# Reading a Nanobody Interface on a CoA-Binding Protein

The target is a CoA-binding protein from the Bacteroidota/Chlorobiota group.

Target sequence: MTTEDVLNNYKKIAVLGFSQNPVRPSNHITIYLQKVGYTVYGVNPGLAGREVDGIKCYGSLSEIKDEVDIVNVFRNARYLPEIIDEVLSLPYKPKVIWTQLEVVNADAKARAIAAGIDYVEDKCIYVEHKLNPNVKK

Starting binder, a nanobody numbered sequentially from its first residue: DVQLQESGGGLVQAGGSLRLSCAASGSIDNIYVAGWWRQAPGKEREFVARITDNRITKLADSVKGRFTISIDSAENTLALQMNRLKPEDTAVYYCFALIGGLYWGQGTQVTVSS

Modelled complex:
């Protein structure tokens, strides 16, 4: 799927590495996604059970009581192997793993694709949503 | 708020070079990503190049090896060095920066004659 297909067809986004600090991209980008109509969930062990700027936060992806479509990864690429492990352990299959800028790992990508999960790598979801005229606004 | 203003566009013969600059009115120390998109007549806007706060660059395949993107933090500017220009590079070039919000400039015309 193209990035515009992902953004037009899916609504529920889990943000891995969400931060309460408003200067961090994982904070202000998540707020943007909520503002433009996505259902967003913040994932950060330090924020479990909290609500930050209207964003419900969970300690882990598996704690979210909803089936998410997009797993948006801000965490350092060294955590991708364990992130893939967690995604594959879910009782459902997310549609897409979307890694942010510089979050790359060829083995992690290959594992996700082999499991039938679509993969967007090394792209900023905010830039792709805002600047692509074919993404519904 | 950050305002972006492009300069350095113009007319150049094929094989020539241009350097585009994008001056920011506010600090760009906390950018997440900055870069350039372009739009040729009758075509959709397309990605050209981006640079992250870690100075990691990515260029579109059509310009890889010919264009270089950089940031000068002391002068608070984003630059695009364009070498071995082709008529296909003719477009309006827009700079952008994501720093708390997404900002972009008005565009600068680049015309490459054969």
């Amino acid at each position: 799927m193209t990035t515009e297909d992902v953004l037009n067809n899916y609504k529920k986004i889990a943000v891995l590495g969400f931060s309460q600090n408003p200067v961090r991209p994982s904070n202000h980008i998540t707020i943007y996604l909520q503002k433009v109509g996505y259902t967003v969930y913040g994932v950060n062990p330090g924020l479990a059970g909290r609500e930050v700027d209207g964003i419900k936060c969970y300690g882990s992806l598996s704690e979210i009581k909803d089936e998410v479509d997009i797993v948006n990864v801000f965490r350092n690429a060294r955590y991708l192997p364990e992130i893939i492990d967690e995604v594959l352990s879910l009782p459902y299959k997310p549609k897409v793993i979307w890694t942010q800028l510089e979050v790359v790992n060829a083995d992690a990508k290959a594992r996700a694709i082999a499991a039938g999960i679509d993969y967007v790598e090394d792209k900023c979801i905010y830039v792709e949503h805002k600047l692509n005229p074919n993404v519904k606004k | 708020d950050v305002q972006l203003q492009e300069s350095g566009g113009g007319l150049v013969q094929a094989g020539g070079s241009l350097r585009l600059s994008c001056a920011a009115s506010g600090s760009i120390d906390n950018i997440y990503v900055a870069g350039w998109w372009r739009q040729a007549p009758g075509k959709e806007r397309e990605f050209v190049a981006r640079i992250t706060d870690n100075r990691i660059t990515k260029l579109a395949d059509s310009v890889k090896g010919r264009f270089t993107i950089s940031i000068d933090s002391a002068e608070n500017t984003l630059a695009l060095q364009m070498n071995r220009l082709k008529p296909e590079d003719t477009a309006v070039y827009y700079c952008f920066a994501l720093i708390g919000g997404l900002y972009w400039g008005q565009g600068t015309q680049v015309t490459v004659s054969s």

Every structure and every outcome below is computed, not measured: the verdicts rest on how a model judges each interface, and no affinity has been determined in a laboratory.

## Trial 1: Ile56 to Lys and Lys58 to Thr

Both swaps sit in the binder's CDR2 loop. In the starting design, Ile56 rests against the target's Glu102, while Lys58 only grazes the target's Asp122.

Judged against the starting design, the pair confers diminished predicted binding to the target, so the start remains the best design so far. The new Lys56 still lies against Glu102 and adds a salt bridge with Asp122, while Thr58 has no steady contact with the target. The contacts do not explain the loss, since on paper a lysine suits these two acidic residues.

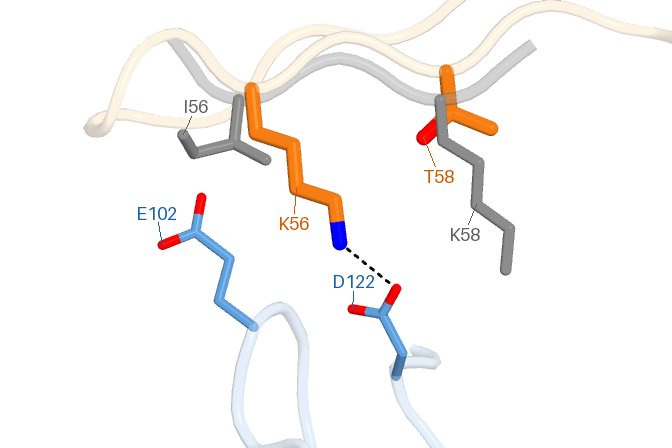
Close-up of Ile56 to Lys and Lys58 to Thr, with the old side chains in gray, the new ones in orange and the target's Glu102 and Asp122 in blue. Only one of the repeated predictions is pictured each time, with dashes for its possible hydrogen bonds; some don't hold up in repeat predictions, and the text doesn't count them.

## Trial 2: Leu102 to Val

Leu102 belongs to the binder's CDR3 loop. Its side chain packs against the target's Tyr126, Lys130 and Leu131, all on one helix, and its backbone hydrogen-bonds to Tyr126.

Note on Leu102 to Val: predicted binding goes down, and the swap is not kept. Val102 keeps the backbone hydrogen bond and the packing on Tyr126 but loses Lys130 and Leu131. The likely reason is size: valine is one carbon shorter than leucine and covers less of the helix.

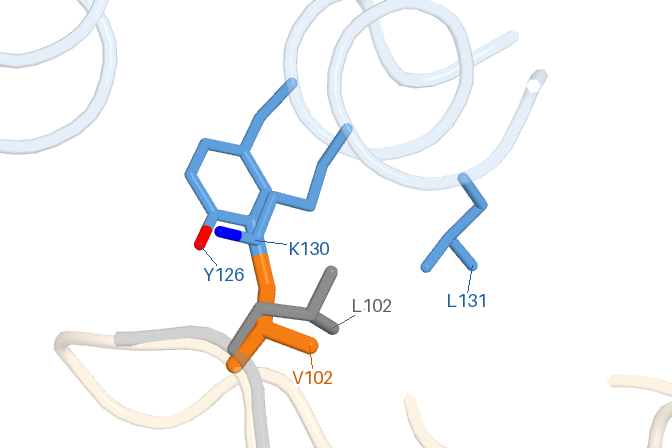
Close-up of Leu102 to Val, with the target's Tyr126, Lys130 and Leu131.

## Trial 3: Tyr32 to Phe and Arg50 to Asp

Tyr32, in CDR1, packs on the target's Pro25, Ile29, Leu101 and Cys124, and its side chain hydrogen-bonds to Gln100 and to the backbone of Leu101. Arg50, in CDR2, forms a salt bridge with the target's Asp122.

Here the two swaps are examined together, and predicted binding to the target is greatly diminished by them. The best design so far is unchanged. The model no longer places this binder reliably, so there are no new contacts to read. Phenylalanine keeps the ring but lacks the hydroxyl, and aspartate would set a negative charge near another. Either could plausibly contribute, and the trial does not separate them.

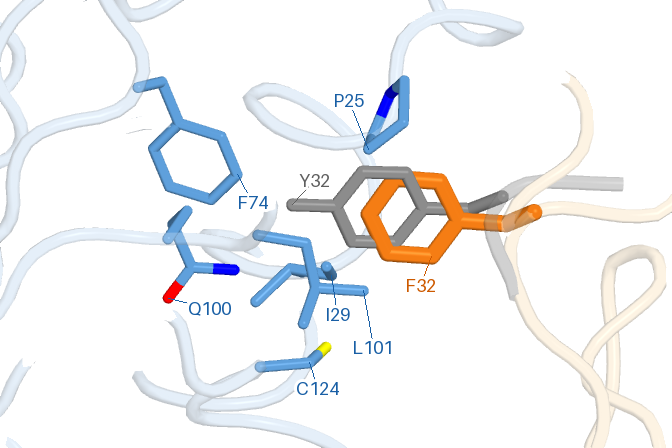
Close-up of Tyr32 to Phe, with the target's Pro25, Ile29, Phe74, Gln100, Leu101 and Cys124.

## Trial 4: Tyr32 to Thr and Gly100 to Arg

Tyr32 has the same partners as before. Gly100, in CDR3, makes only slight contact with the target's His28.

The double swap seems to diminish affinity severely, as far as the model can tell, and it is dropped. Again no dependable docked arrangement emerges. Threonine retains a hydroxyl but has no aromatic ring, so much of the packing surface is probably lost. The part played by Arg100 stays unknown.

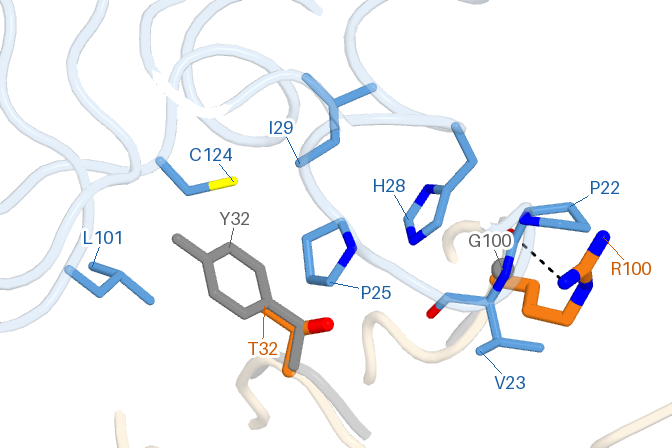
Close-up of Tyr32 to Thr and Gly100 to Arg, with the target's Pro22, Val23, Pro25, His28, Ile29, Leu101 and Cys124.

## Trial 5: Asn30 to Gly

Asn30 lies in CDR1 and has no steady contact with the target.

Entry for Asn30 to Gly: relative to the best design so far, predicted binding improves. The swap is carried forward, and every later trial builds on it. Gly30 does not touch the target either, so the contacts do not explain the gain. An indirect effect on the loop is possible, but nothing here shows it.

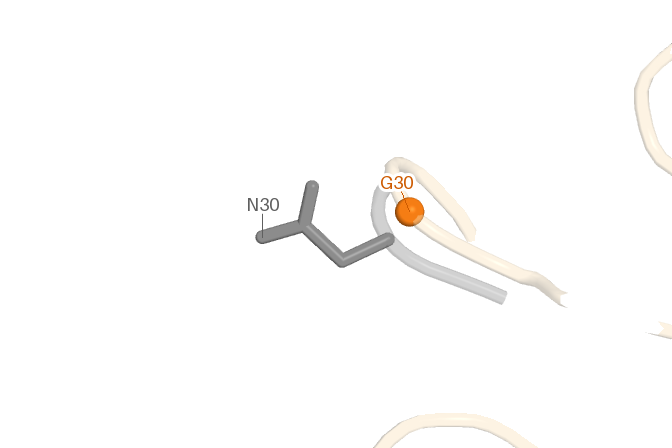
Close-up of Asn30 to Gly, where no target residue is close enough to be drawn.

## Trial 6: Tyr32 to Trp and Gly100 to Phe

In the design now carried forward, Tyr32 still packs on the target's Pro25, Ile29, Leu101 and Cys124 and hydrogen-bonds to Gln100. Gly100 still only brushes His28.

Judged against the best design so far, this pair confers much weaker predicted binding to the target, and it is set aside. The modelled placement is too uncertain to yield contacts. Tryptophan is aromatic, but it is larger than tyrosine and has no hydroxyl, so it may neither fit the same space nor replace the same bond. Phe100 could also be involved.

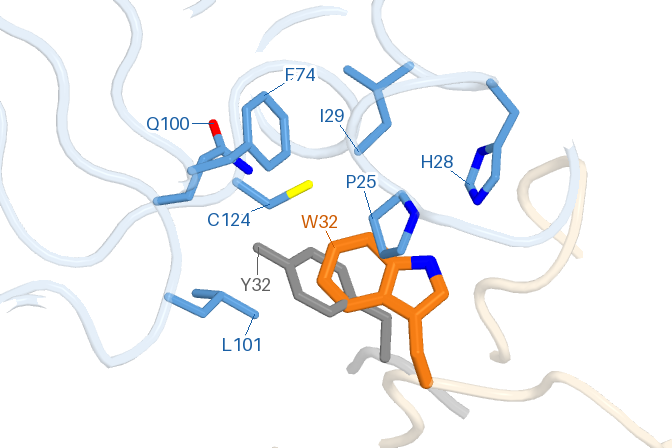
Close-up of Tyr32 to Trp, with the target's Pro25, His28, Ile29, Phe74, Gln100, Leu101 and Cys124.

## Trial 7: Arg50 to Pro and Phe96 to Leu

Arg50 holds its salt bridge with the target's Asp122. Phe96, in CDR3, packs on Val127 and Leu131 of the target's helix.

Note on Arg50 to Pro with Phe96 to Leu: predicted binding goes down sharply, and neither swap is kept. The model finds no trustworthy pose. Proline cannot form the salt bridge, and leucine offers a smaller surface than phenylalanine. Both are reasonable suspects, but the trial cannot divide the blame.

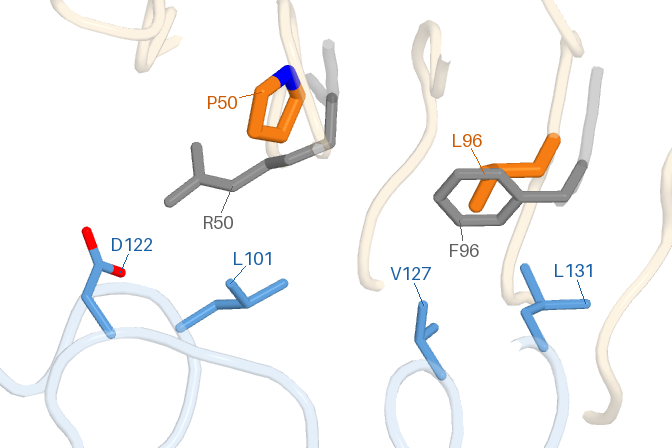
Close-up of Arg50 to Pro and Phe96 to Leu, with the target's Leu101, Asp122, Val127 and Leu131.

## Trial 8: Tyr32 to Gln

This trial changes Tyr32 alone, with its packing on Pro25, Ile29, Leu101 and Cys124 and its hydrogen bond to Gln100.

Here Tyr32 to Gln is examined by itself, and predicted binding to the target is strongly diminished by it. The best design so far stands. The complex is not modelled with confidence, so the new contacts are unknown. Glutamine can hydrogen-bond but has no ring, which suggests that polarity alone does not replace tyrosine here.

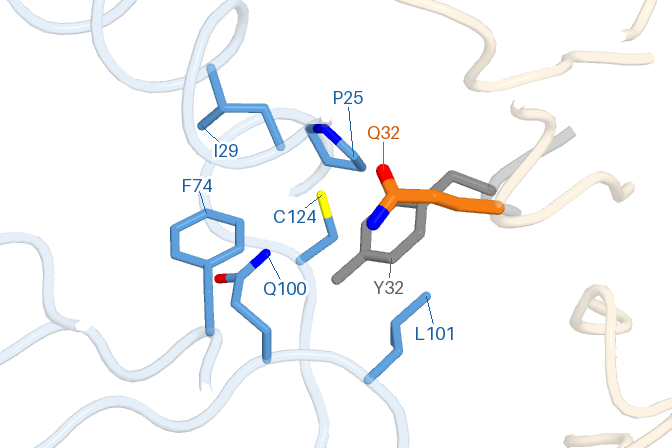
Close-up of Tyr32 to Gln, with the target's Pro25, Ile29, Phe74, Gln100, Leu101 and Cys124.

## Trial 9: Tyr32 to Leu and Gly101 to Pro

Tyr32 keeps the role just described. Gly101, in CDR3, lightly touches the target's Tyr126.

Together, Tyr32 to Leu and Gly101 to Pro seem to diminish affinity by a wide margin in the prediction, and the pair is discarded. No reliable pose is left to inspect. Leucine is greasy but has neither ring nor hydroxyl, while proline stiffens the backbone where glycine is flexible. Either change may matter.

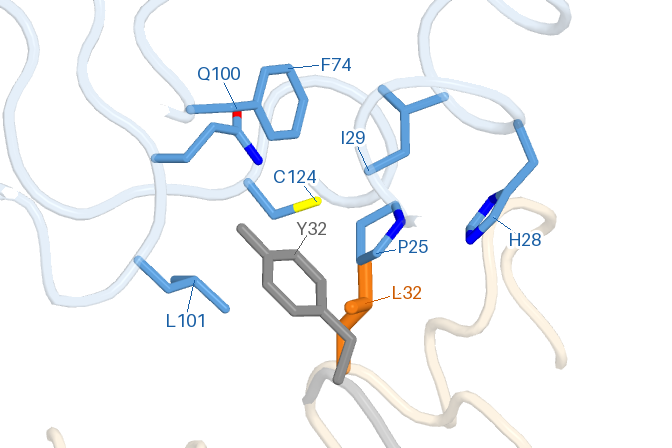
Close-up of Tyr32 to Leu, the variant laid onto the earlier design's pose, with the target's Pro25, His28, Ile29, Phe74, Gln100, Leu101 and Cys124.

## Trial 10: Ile28 to Leu and Ile31 to Met

Both residues are in CDR1, and neither has a steady contact with the target.

Entry for Ile28 to Leu with Ile31 to Met: relative to the best design so far, predicted binding improves, and both swaps are carried forward. The new side chains do not reach the target. Changes appear elsewhere: the side chain of Arg45 hydrogen-bonds to the backbone of the target's Leu131, Leu98 packs on Ile29, and the backbone of Leu102 bonds to Tyr126. A small resettling of the binder would fit this, but the credit stays shared.

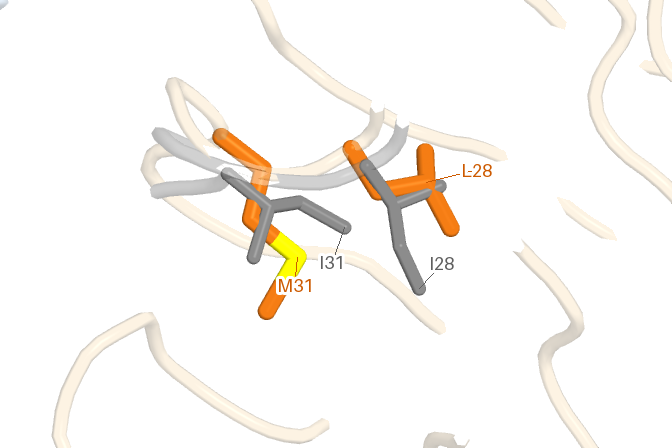
Close-up of Ile28 to Leu and Ile31 to Met, where no target residue is close enough to be drawn.

## Trial 11: Gly100 to Tyr

Gly100, in CDR3, has only its faint contact with the target's His28.

Judged against the best design so far, Gly100 to Tyr confers essentially no change in predicted binding to the target, and it is not adopted. Tyr100 now packs on the target's Val23, in a nearby loop. The position evidently tolerates a large aromatic side chain, but this added contact brings no clear benefit.

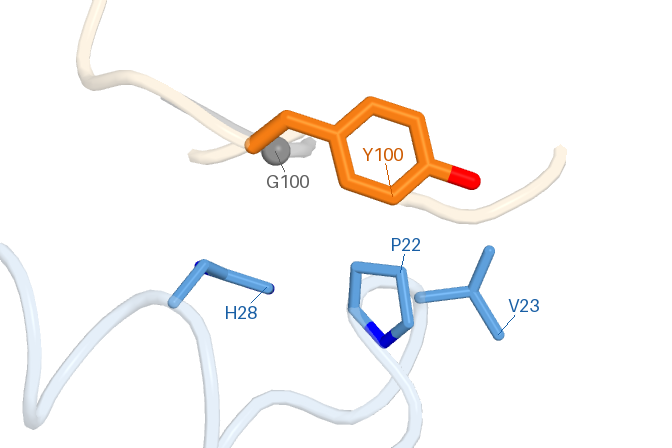
Close-up of Gly100 to Tyr, with the target's Pro22, Val23 and His28.

## Trial 12: Arg50 to Asp and Gly100 to Leu

Arg50 still bridges to the target's Asp122, as does Lys58 nearby. Gly100 still barely meets His28.

Note on Arg50 to Asp with Gly100 to Leu: predicted binding goes up, and both swaps join the best design so far. Leu100 packs on the target's Val23, while Asp50 merely skims Leu101. Lys58 trades its salt bridge for a side-chain hydrogen bond to the backbone of Asp122, and the backbone of Ile99 bonds to His28. The Arg50 salt bridge is therefore dispensable in this setting, though the trial cannot say which swap helps.

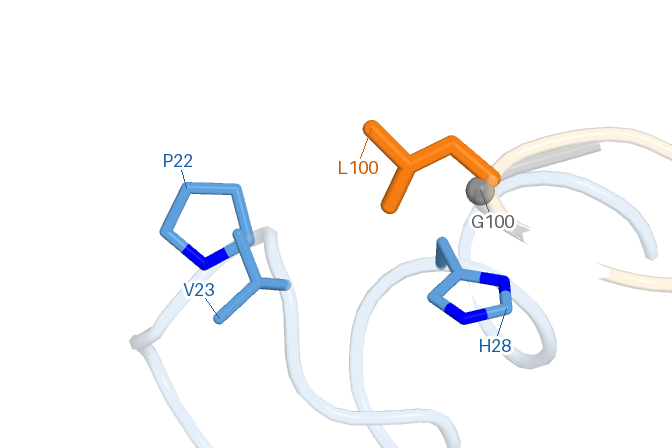
Close-up of Gly100 to Leu, with the target's Pro22, Val23 and His28.

## Trial 13: Thr52 to Lys

Thr52, in CDR2, packs on the target's Leu101 and Glu102 and hydrogen-bonds to Glu102.

Here Thr52 to Lys is examined alone, and predicted binding to the target is heavily diminished by it. The swap is left out. The model loses its confident placement, even though lysine's charge is opposite to that of Glu102. Lysine is much longer than threonine, so lack of room is a plausible cause.

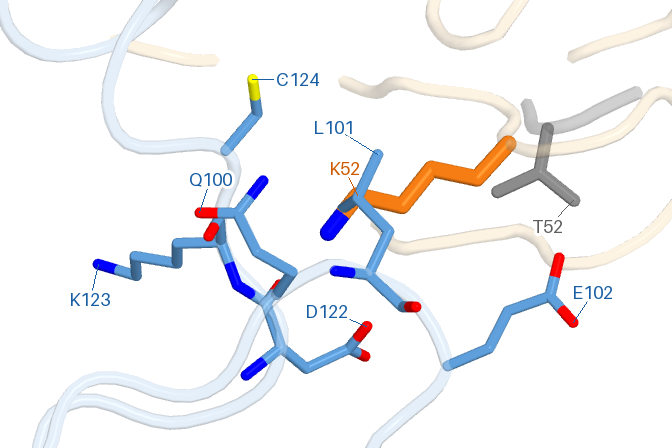
Close-up of Thr52 to Lys, the variant laid onto the earlier design's pose, with the target's Gln100, Leu101, Glu102, Asp122, Lys123 and Cys124.

## Trial 14: Asp50 to Val and Ile56 to Arg

Asp50 makes only slight contact with the target's Leu101. Ile56 packs on Glu102.

The pair seems to diminish affinity drastically, according to the model, and the best design so far is kept. No firm pose survives to show what Val50 and Arg56 do. Arginine is long and charged where isoleucine is compact and greasy, which may disturb the packing, but Val50 cannot be cleared.

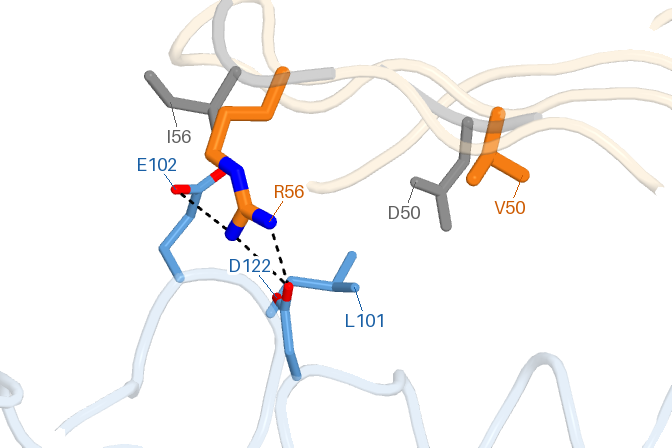
Close-up of Asp50 to Val and Ile56 to Arg, with the target's Leu101, Glu102 and Asp122.

## Trial 15: Thr52 to Glu and Gly101 to Arg

Thr52 has its packing on Leu101 and Glu102 and its hydrogen bond to Glu102. Gly101 lightly touches Tyr126.

Entry for Thr52 to Glu with Gly101 to Arg: relative to the best design so far, predicted binding deteriorates badly, and both swaps are rejected. The binder's position is again unresolved. Glu52 would bring a longer side chain and a second negative charge close to Glu102, a likely source of strain, although Arg101 may add its own.

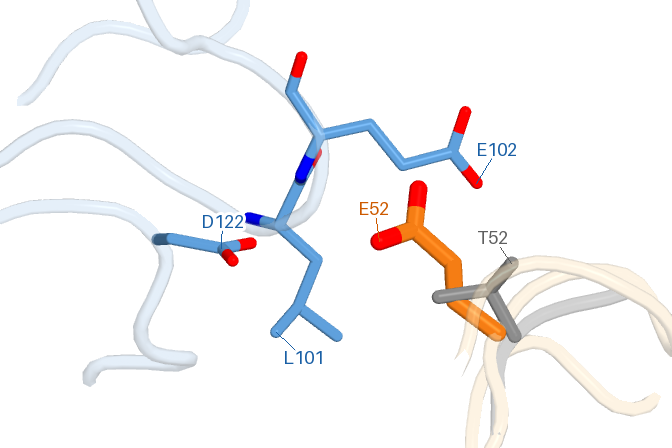
Close-up of Thr52 to Glu, the variant laid onto the earlier design's pose, with the target's Leu101, Glu102 and Asp122.

## Trial 16: Lys58 to Gln and Leu98 to Ile

The side chain of Lys58 hydrogen-bonds to the backbone of the target's Asp122. Leu98, in CDR3, packs on His28, Ile29 and Tyr126.

Judged against the best design so far, the pair confers far poorer predicted binding to the target, and it goes no further. The model offers no dependable contacts. Glutamine lacks lysine's charge, and isoleucine has leucine's size but a different shape. Which of these matters more is open.

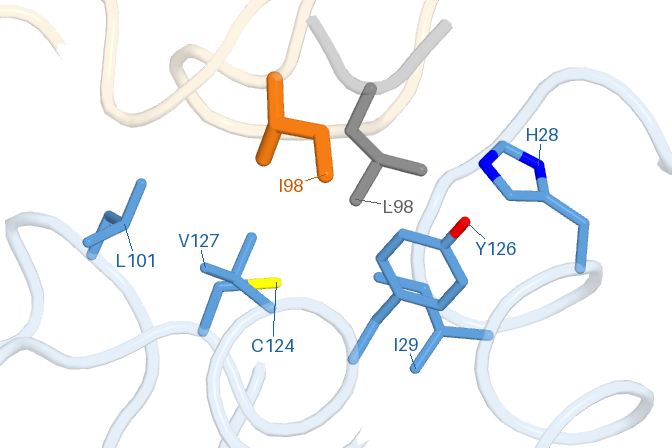
Close-up of Leu98 to Ile, with the target's His28, Ile29, Leu101, Cys124, Tyr126 and Val127.

## Trial 17: Leu98 to Phe and Gly101 to Asp

Leu98 and Gly101 start from the contacts already described: packing on His28, Ile29 and Tyr126 for the first, a light touch on Tyr126 for the second.

Note on Leu98 to Phe with Gly101 to Asp: predicted binding goes down by a large amount, and the best design so far stays as it is. Locally the contacts look richer, as Phe98 adds Cys124 and Asp101 hydrogen-bonds to Tyr126. Elsewhere, Tyr32 loses its bond to the backbone of Leu101, Trp37 its packing on Asn132, and Arg45 its bond to the backbone of Leu131. Glu44 also comes near the target's Glu4, a like charge. The bulkier side chains may shift the binder at the expense of these contacts.

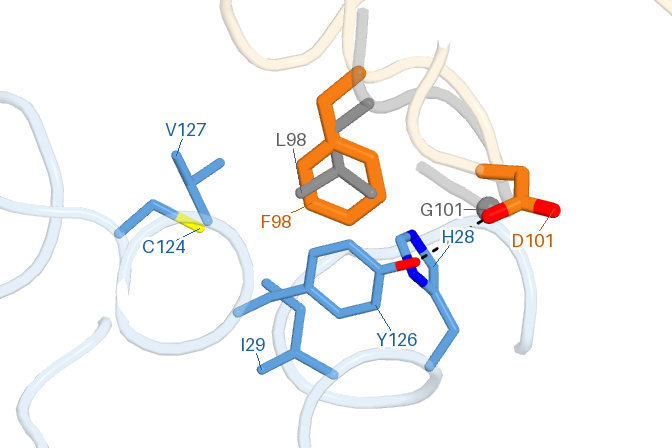
Close-up of Leu98 to Phe and Gly101 to Asp, with the target's His28, Ile29, Cys124, Tyr126 and Val127.

## The design that stands

The overall best is the design from trial 12. It carries Asn30 to Gly, Ile28 to Leu, Ile31 to Met, Arg50 to Asp and Gly100 to Leu, and it is predicted to bind far better than the start.

Final binder: DVQLQESGGGLVQAGGSLRLSCAASGSLDGMYVAGWWRQAPGKEREFVADITDNRITKLADSVKGRFTISIDSAENTLALQMNRLKPEDTAVYYCFALILGLYWGQGTQVTVSS

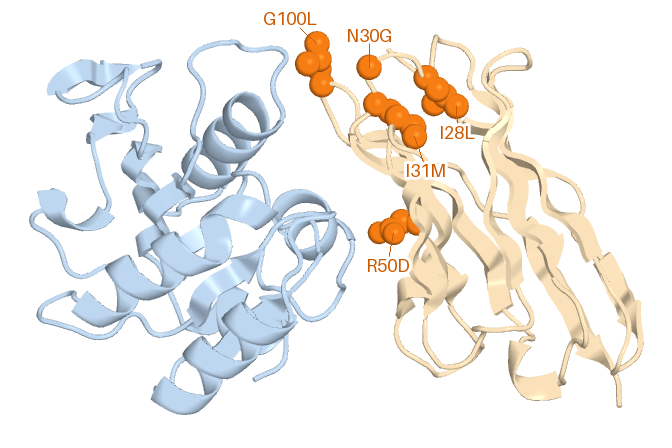
The whole final complex, with the target in pale blue, the binder in pale orange and the side chains that differ from the start as orange spheres.

## What this target wants from a binder

The predictions favor a tyrosine at binder position 32, facing the target's Pro25, Ile29, Gln100, Leu101 and Cys124. Phe, Thr, Trp, Gln and Leu all fare far worse there. Only Gln was tried alone, but none of the five combines tyrosine's ring, size and hydroxyl.

At position 52, they favor a small polar residue. Threonine meets Leu101 and Glu102, and both longer, charged replacements do much worse, Lys on its own and Glu alongside another swap. Position 56 seems to prefer greasy Ile against Glu102, since Lys and Arg both appear in losing pairs. An acidic neighbor is not, by itself, an invitation to add a positive charge.

In CDR3, leucine suits position 102, where it covers Tyr126 and the helix beyond, and shortening it to Val costs predicted binding. Leucine also looks best at 98 and phenylalanine at 96, though their replacements were tested only in pairs. Gly101 is best left alone, with the same caution. Position 100 has room for a side chain that reaches Val23: Tyr is neutral there, and Leu belongs to a winning pair.

Position 50 does not need its salt bridge with Asp122, because Asp is accepted there alongside Leu100. Lys58 is worth keeping, as both trials that replace it lose, each with a second swap. Finally, positions 28, 30 and 31 influence the prediction without touching the target, so residues outside the contact surface deserve testing too.